User: The target is a putative plasmid stabilization protein from Pseudomonadaceae: MPQYRISNAARVDIVDILRLSQTQFGDQARQRYQALILAALQALADTPYRIGSHERGEVAPGLRSYHLSYSRQQAKHPHGTVKSPRHVVFYRVANDEVIEVVRLLHDAMDVQLHLADD

The starting binder is a nanobody: QVQLVESGGGSVQAGGSLRLSCAASGNTRSLFLMGWFRQGPGKEREGVASIIPEGGFKYYTDSVKGRFTISQDNAKNTIYLQMNSLKPEDTAMYFCAGNTNGEVSVSRPSIYDYWGRGTQVTVSS

Co-folded model of the target and the binder:
């Protein structure tokens, strides 16, 4: 079974994404997006450098990105799949390939503004 | 601190159903991951199911998929384990567990900081 860690900031990101999906598109859309996020996090925990993963050292040391669209096919749910995912998982690979999820940000967001820290 | 109290254990014949509850008290807003482990006689503690209450992410070990369902009632700070199609090999002490540090695993007891005292489930043939 894969193991990973979710940062406090990423927890807030996930809650906000799912709440917005439910508010704008209803319960079935939220459930589909939840399944997509879960599939992506499990896929990254299993294979941290998988296809769709990109080095983002220009944003922060050791940072990697993975767009949720790369997990659409693995995220099948009884209520369908997410048609046009819009979020990117930002993460780091810790010792022994355990990942830490740093943020989940909308693909239109300026990553420097949301990931540049002291 | 968080306290976890299990209930709902008992004896049932094979093929039957039971529902376990785990009520959390104390600083429950800090809980990130909650789950169920079990330990049979002479066996190591093994994971059963886990849930991240924020977002409702659910995880199951292969041995229980399709038979057991984890669920939550956040208003009562309680999680449940609905156990259907019970088999004699499901006989064990069932423990509720939780953590606050953001680690996710259905199978690794070491990532859980809080544990209940357990509730016994006995499945007779």
């Amino acid at each position: 079974m894969p193991q990973y860690r979710i940062s406090n900031a990423a927890r807030v990101d996930i809650v906000d994404i799912l709440r917005l999906s439910q508010t704008q598109f209803g319960d079935q859309a939220r459930q589909r997006y939840q399944a997509l996020i879960l599939a992506a996090l499990q896929a990254l925990a299993d294979t941290p450098y998988r296809i769709g993963s990109h080095e983002r050292g220009e944003v922060a040391p050791g940072l990697r990105s993975y767009h949720l669209s790369y997990s659409r096919q693995q995220a099948k749910h009884p209520h369908g799949t997410v048609k046009s995912p819009r979020h990117v998982v930002f993460y780091r690979v810790a010792n022994d390939e355990v990942i830490e999820v740093v943020r989940l940000l909308h693909d239109a967001m300026d990553v420097q503004l949301h990931l540049a820290d002291d | 601190q968080v306290q976890l109290v299990e209930s709902g254990g008992g004896s049932v014949q094979a093929g039957g159903s039971l529902r376990l509850s785990c009520a959390a008290s104390g600083n429950t807003r800090s809980l990130f991951l909650m789950g169920w482990f079990r330990q049979g006689p002479g066996k190591e503690r093994e994971g059963v199911a886990s849930i991240i209450p924020e977002g409702g992410f659910k995880y199951y070990t292969d041995s229980v998929k399709g038979r057991f369902t984890i669920s939550q009632d956040n208003a009562k700070n309680t999680i449940y384990l609905q156990m259907n199609s019970l088999k004699p090999e499901d006989t064990a002490m069932y423990f509720c567990a939780g953590n606050t540090n953001g680690e996710v695993s259905v199978s690794r007891p070491s990532i859980y900081d809080y544990w209940g005292r357990g509730t016994q489930v006995t499945v007779s043939s």

Where do they meet?

Model: The binder's CDR3 runs along the target's N-terminal segment, Met1 to Ile6, while CDR2 rests against helices bearing target Ile14, Gln34 and Leu38. CDR1 contributes Phe32. Numbering is sequential along each chain, with no antibody scheme. Every structure and binding effect here comes from computational prediction, not measurement.

User: What happens with p.Phe57Tyr, p.Thr100Ile and p.Asn101His in the binder?

Model: Binder Phe57 sits among target Ile14, Leu18, Gln34, Ile37 and Leu38. Binder Thr100 has no lasting contact, and Asn101 grazes target Arg5. The variant scores far below the start, which remains the baseline. No reliable pose emerges. A hydroxyl may be unwelcome in that greasy patch, but the mutations cannot be judged separately.

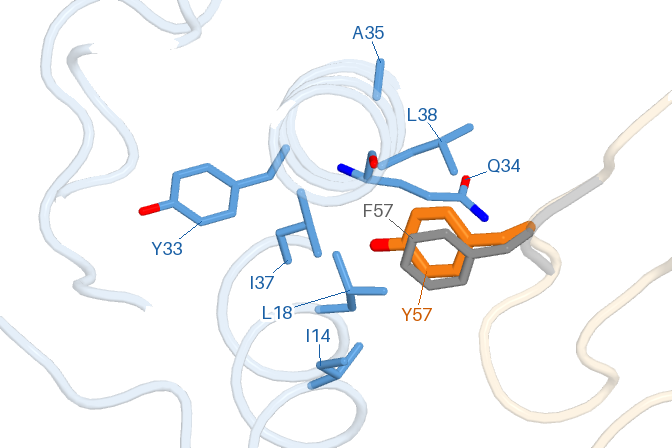
The p.Phe57Tyr mutation is laid onto the earlier pose near target Ile14, Ile37 and Leu38, with the old side chain gray, the new one orange and target residues blue. Throughout, dashed lines are the polar contacts of just the one model drawn; only those that persist from model to model count as bonds in the text.

User: And p.Phe32Leu, p.Phe57Trp and p.Val106Ala?

Model: Binder Phe32 touches target Ile6 and Arg11, Phe57 occupies the helical patch, and Val106 meets target Met1. Computed binding goes down sharply, leaving no dependable placement. Tryptophan may be too bulky, or the smaller replacements may give up useful packing.

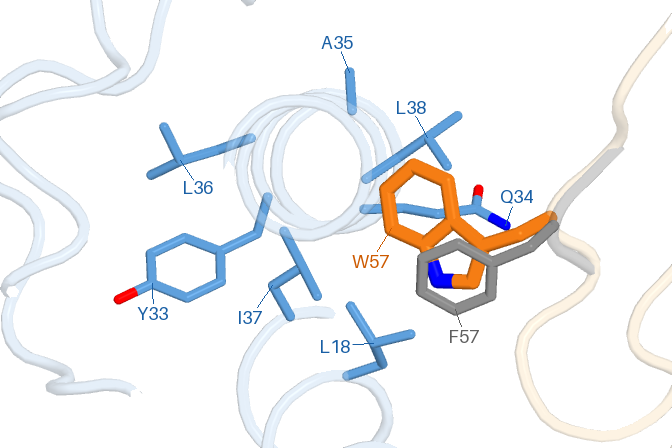
Here p.Phe57Trp is overlaid on the earlier pose beside target Leu18, Gln34 and Leu38.

User: What about p.Glu103Tyr alone?

Model: Binder Glu103 lies against target Arg5. The modelled interface improves greatly, and this becomes the baseline. Tyrosine keeps that contact, binder Tyr59 gains target Met1 and Gln42, and binder Arg108 loses its hydrogen bond to target Gln3. The glutamate has no salt bridge to the arginine, so removing a poorly compensated charge may be the benefit.

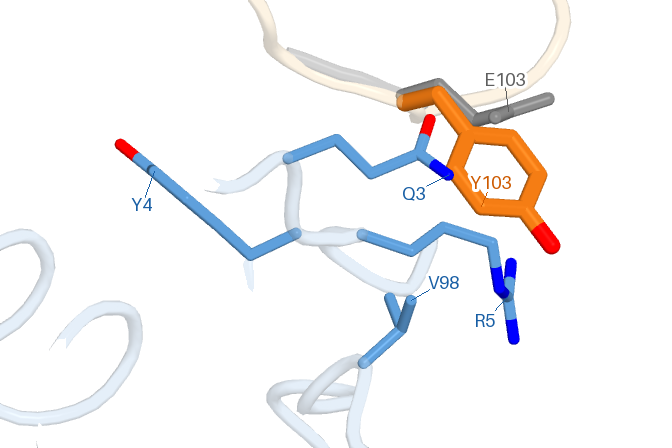
The p.Glu103Tyr mutation appears with target Gln3, Tyr4, Arg5 and Val98.

User: How do p.Gly56Val and p.Arg108Tyr fare?

Model: Binder Gly56 hydrogen-bonds through its backbone to target Gln34, and Arg108 leans on target Gln3. The pair is predicted to be helpful, and both enter the baseline. Val56 keeps the bond and reaches target Ile14, while Tyr108 meets target Met1 and Pro2. Binder Glu54 also gains a salt bridge to target Arg19. Added nonpolar contact is a plausible reason, though this variant cannot divide the credit.

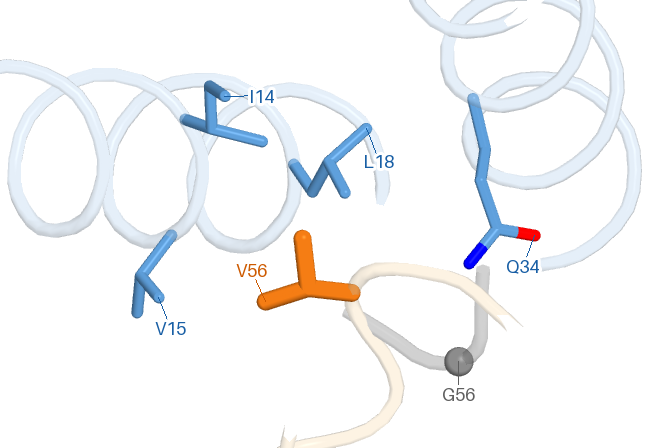
Target Ile14, Val15, Leu18 and Gln34 are drawn with p.Gly56Val.

User: What do p.Val56Asp and p.Gly102Asp do?

Model: Binder Val56 contacts target Ile14 and Gln34, and Gly102 shares a backbone hydrogen bond with target Ile6. This variant is predicted to bind much more weakly, with no trustworthy pose. A carboxylate beside an isoleucine would shed water without gaining a partner, which makes binder Asp56 a suspect.

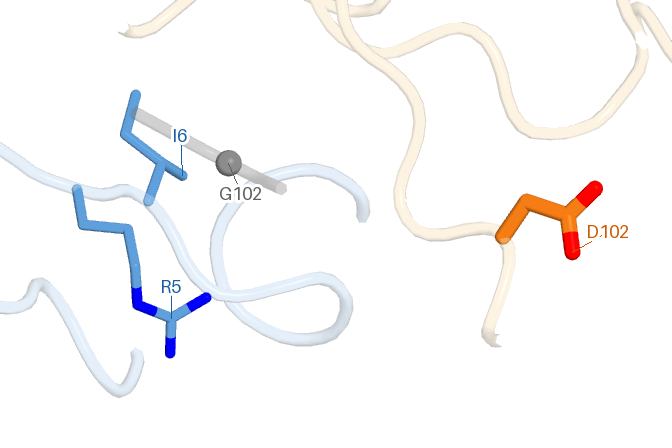
The p.Gly102Asp mutation is placed on the earlier pose by target Arg5 and Ile6.

User: And p.Gly102Arg with p.Val104Asp?

Model: Binder Gly102 bonds to target Ile6. Binder Val104 pairs with the backbone of target Gln3 and Tyr4, and its side chain nestles against target Tyr4 and Ile6. The modelled interface deteriorates severely, and its geometry becomes uncertain. Charging the valine's hydrophobic seat is probably costly, although the arginine may contribute.

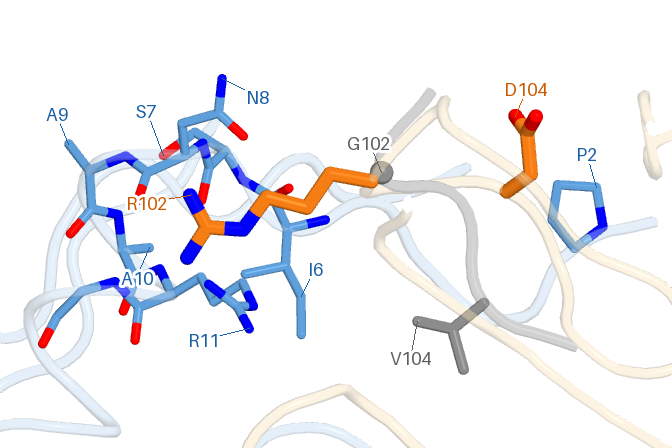
Both p.Val104Asp and p.Gly102Arg are overlaid on the earlier pose, with target Pro2 and Ile6 through Val12.

User: What does p.Val56Gly show?

Model: It removes the binder side chain touching target Ile14 while retaining binder Tyr108. The variant scores below the baseline, so valine stays. Glycine preserves the backbone bond to target Gln34, but the Ile14 contact and the salt bridge to target Arg19 disappear. The valine therefore contributes in its own right, probably by covering nonpolar surface.

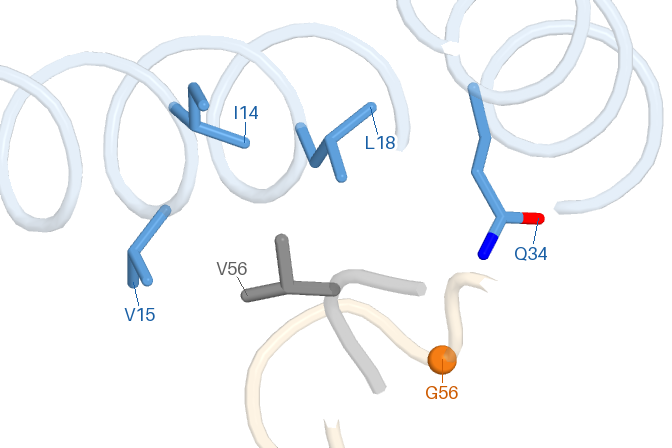
The p.Val56Gly mutation is shown near target Ile14, Val15, Leu18 and Gln34.

User: What about p.Tyr103Ile and p.Val104Thr?

Model: Binder Tyr103 touches target Pro2 and Arg5, and Val104 rests on target Tyr4 and Ile6. Together the mutations are predicted to be very harmful, and no clear binding mode remains. Threonine resembles valine in shape but brings a hydroxyl to a nonpolar spot. That may explain the loss, though the isoleucine could share the blame.

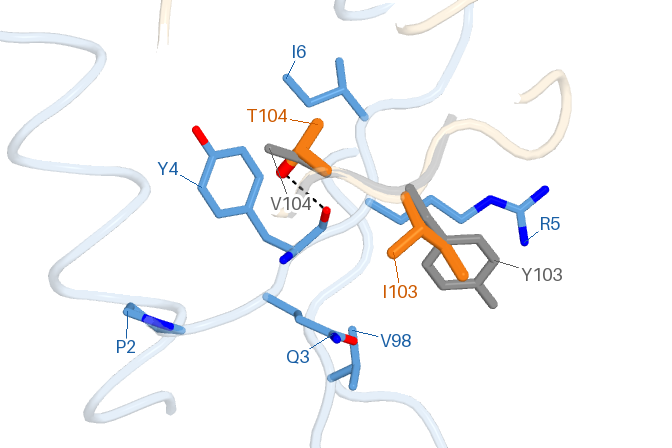
Both p.Val104Thr and p.Tyr103Ile appear with target Pro2 through Ile6 and Val98.

User: And p.Phe32His, p.Tyr59His and p.Ile111Glu?

Model: Binder Phe32 covers target Ile6 and Arg11, Tyr59 hydrogen-bonds to target Tyr4 and touches Leu38, and Ile111 meets target Pro2. Computed binding goes down steeply. In a shifted pose, His32 bonds to target Asn8, His59 bonds to target Tyr4, and Glu111 forms a salt bridge with target Arg5. However, CDR3 loses backbone bonds to target Gln3 and Ile6, and the new polar contacts apparently cannot compensate.

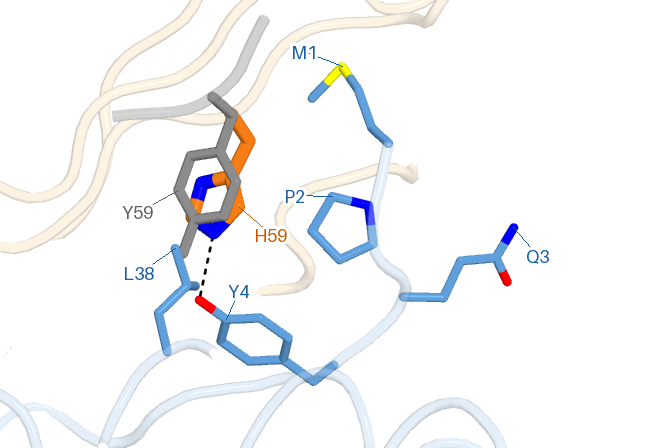
Target Met1 through Tyr4 and Leu38 accompany p.Tyr59His.

User: How about p.Gly55Leu, p.Ser107Thr and p.Tyr108Arg?

Model: Binder Gly55 bonds through its backbone to target Arg30 and Gln34, Ser107 has no consistent partner, and Tyr108 covers target Met1 and Pro2. The variant is predicted to bind more tightly and becomes the baseline. Leu55 keeps the Gln34 bond and takes over target Ile14 from binder Val56. Thr107 stays unengaged, Arg108 returns to target Gln3, and binder Glu54 switches its salt bridge to target Arg11. Leucine's packing may help, but its effect is not isolated.

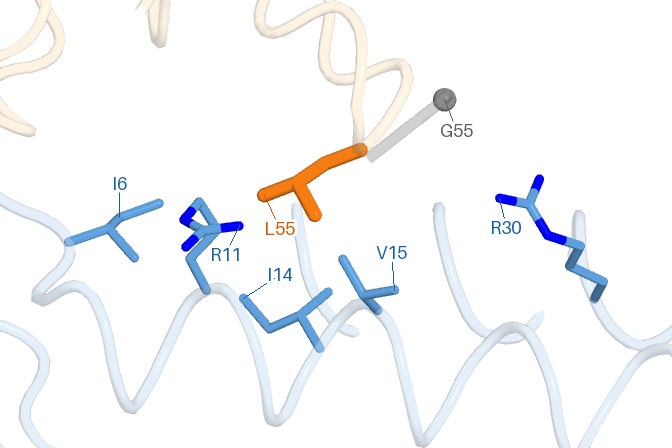
The p.Gly55Leu mutation appears among target Ile6, Arg11, Ile14, Val15 and Arg30.

User: What comes of p.Phe57Ile, p.Tyr103Trp and p.Val104Ala?

Model: Binder Phe57 contacts target Gln34, Ile37 and Leu38, Tyr103 meets target Arg5, and Val104 spans target Tyr4 and Ile6. The variant scores far below the baseline. Trp103 spreads over target Gln3 through Arg5 and Val98, but Ile57 retains only target Leu38, and Ala104 no longer reaches target Ile6. Underfilling those hydrophobic sites likely outweighs the broader tryptophan contact.

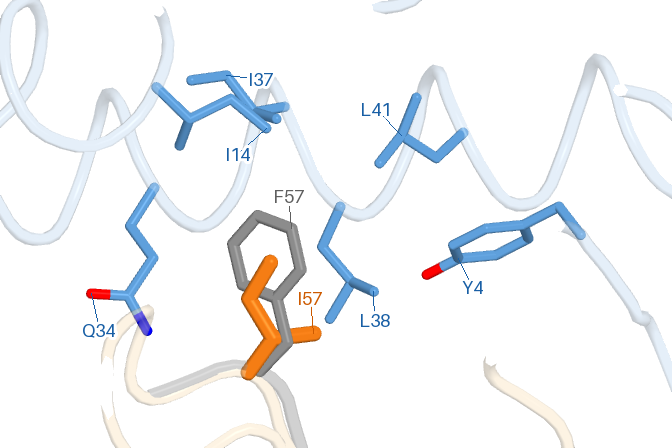
Here p.Phe57Ile is drawn with target Gln34, Ile37, Leu38 and Leu41.

User: And p.Glu54Tyr, p.Tyr59Gln and p.Gly102Glu?

Model: Binder Glu54 pairs with target Arg11 and touches Val15. Binder Tyr59 bonds to target Tyr4 amid Met1, Leu38 and Gln42, and Gly102 bonds to target Ile6. The modelled interface deteriorates markedly. Tyr54 touches target Arg11 without the salt bridge, and Gln59 offers only a hydrogen bond to target Gln42. Glu102 gains a salt bridge to target Arg5, seemingly too little to offset the losses.

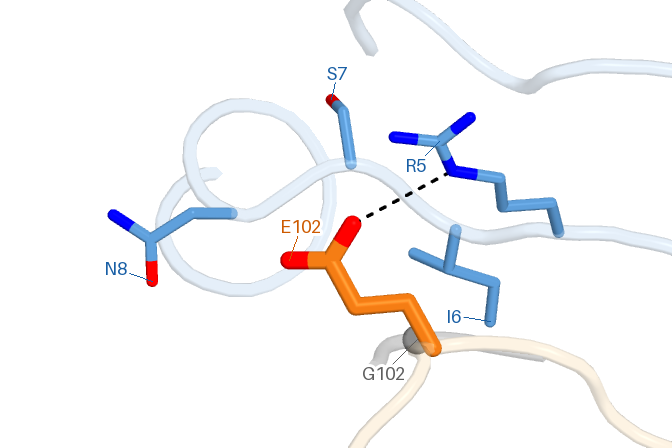
The p.Gly102Glu mutation is shown beside target Arg5 through Asn8.

User: What about p.Tyr59Leu, p.Ser105Leu and p.Arg108Leu?

Model: Binder Tyr59 links the target's N-terminal segment to a helix, while binder Ser105 and Arg108 touch target Gln3. Much weaker binding is predicted. Leu105 contacts target Met1 and Gln3, but Leu108 hardly reaches Gln3. Leu59 only brushes target Leu38 and Gln42 and cannot make the Tyr4 bond, and binder Leu55 loses its bond to target Gln34. Losing tyrosine's reach and hydroxyl is a likely contributor.

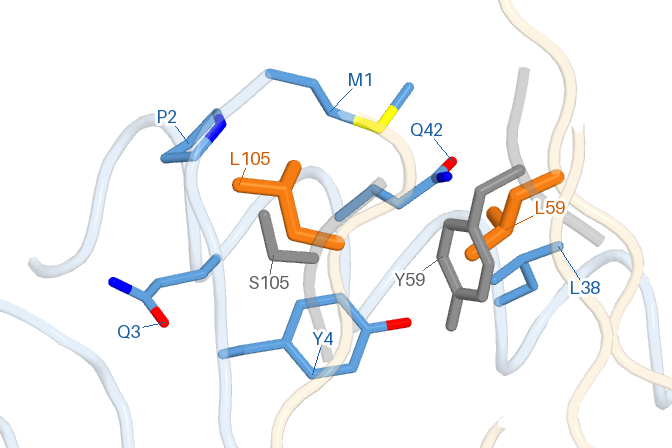
Both p.Tyr59Leu and p.Ser105Leu appear with target Met1 through Tyr4, Leu38 and Gln42.

User: What does p.Gly102Asp do by itself?

Model: Binder Gly102 supplies the backbone bond to target Ile6. The mutation is predicted to be harmless but brings no clear gain, so glycine stays. Aspartate keeps the bond and forms a salt bridge with target Arg5, yet sits near the like charge of target Glu100, and these effects may cancel. This points toward binder Asp56 as the problem in the earlier double aspartate variant, although the baseline differs.

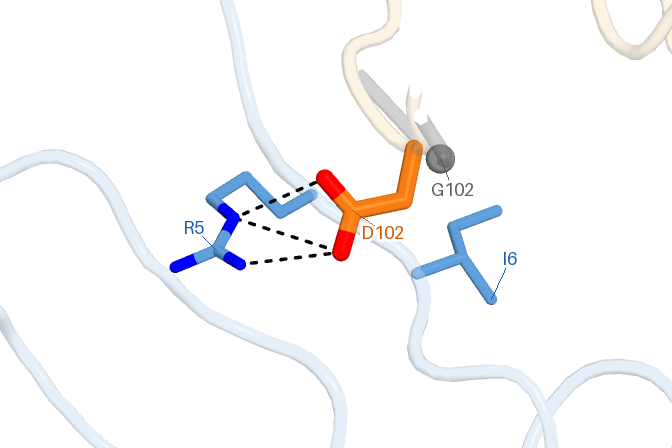
Target Arg5 and Ile6 are drawn beside p.Gly102Asp.

User: And p.Tyr103Thr?

Model: Binder Tyr103 lies on target Arg5. Computed binding is about unchanged, and the baseline keeps tyrosine. Threonine only skims target Gln3, Tyr4 and Arg5, while binder Arg108 regains its hydrogen bond to Gln3. The ring thus seems dispensable, suggesting that the earlier gain here owes more to removing glutamate.

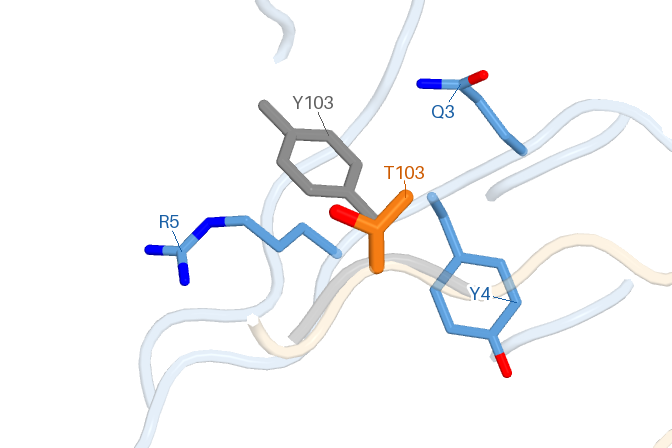
The p.Tyr103Thr mutation appears by target Gln3, Tyr4 and Arg5.

User: How does p.Val104Trp fare?

Model: Binder Val104 fits against target Tyr4 and Ile6. The mutation is predicted to be strongly harmful. Tryptophan keeps the backbone bond to target Tyr4 and touches Pro2 through Tyr4, but misses Ile6. Binder Phe32 also loses target Arg11. The ring is probably too large for the valine's niche.

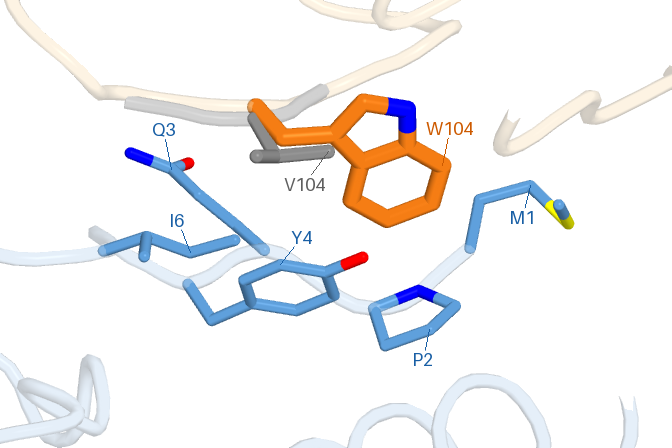
Here p.Val104Trp is shown with target Met1 through Tyr4 and Ile6.

User: What about p.Phe57Tyr, p.Gly102Trp and p.Ile111Leu?

Model: Binder Phe57 rests on target Gln34, Ile37 and Leu38, Gly102 bonds to target Ile6, and Ile111 grazes target Gln3. Computed binding goes far down, with no credible pose to inspect. Both variants carrying binder Tyr57 fare badly, casting suspicion on its hydroxyl, though crowding by Trp102 is also possible.

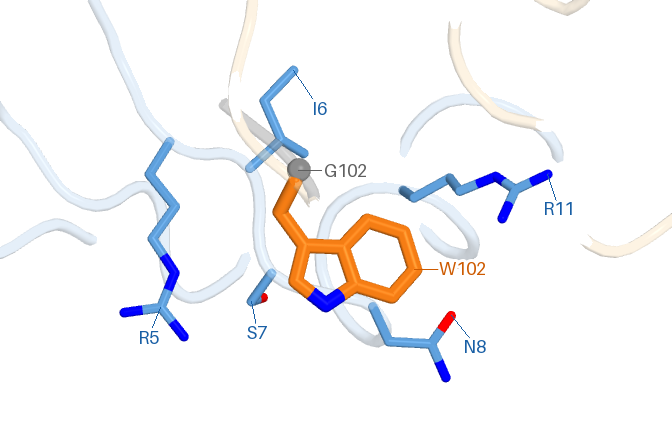
The p.Gly102Trp mutation is laid onto the earlier pose near target Arg5 through Asn8 and Arg11.

User: And p.Val104His?

Model: This again replaces the binder valine against target Tyr4 and Ile6. The variant scores below the baseline. Histidine keeps the Tyr4 contacts and adds a hydrogen bond to the backbone of target Pro2, but leaves Ile6, and binder Phe32 loses target Arg11. As with alanine and tryptophan, the missing Ile6 contact may be what matters.

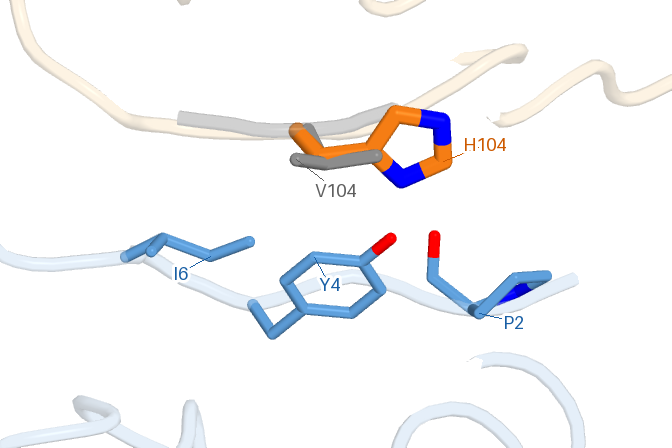
Target Pro2, Tyr4 and Ile6 accompany p.Val104His.

User: Which design comes out best overall?

Model: The baseline carrying p.Gly55Leu, p.Gly56Val, p.Glu103Tyr and p.Ser107Thr, with Arg108 restored, is predicted to bind far more tightly than the start.

Its sequence is: QVQLVESGGGSVQAGGSLRLSCAASGNTRSLFLMGWFRQGPGKEREGVASIIPELVFKYYTDSVKGRFTISQDNAKNTIYLQMNSLKPEDTAMYFCAGNTNGYVSVTRPSIYDYWGRGTQVTVSS

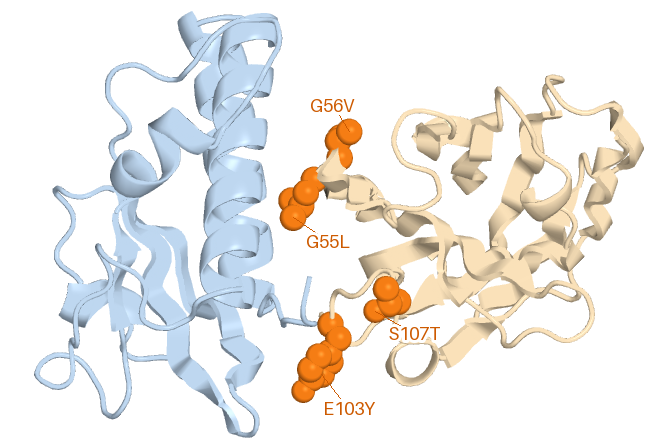
The whole final complex shows the target in pale blue and the binder in pale orange, with side chains that differ from the start as orange spheres.

User: What does this target want from a binder?

Model: The predictions favor a CDR3 whose backbone, at positions 102 and 104, pairs with target Ile6 and Tyr4. Binder position 104 does best with compact, nonpolar valine. Position 103 accepts neutral tyrosine or threonine, and 102 accepts glycine or aspartate.

On the helices, they favor a nonpolar side chain at binder position 55 or 56 covering target Ile14, with backbone bonds to target Gln34. They also support keeping binder Phe57 on the hydrophobic patch, Tyr59 bonded to target Tyr4, Phe32 over target Ile6 and Glu54 near target Arg11, although that evidence comes only from combined mutations.

They disfavor glutamate at binder position 103, rings at 104, and probably charge at 56 or 104. Extra salt bridges to target Arg5 show no predicted gain, so they look like a poor trade for hydrophobic fit or backbone pairing.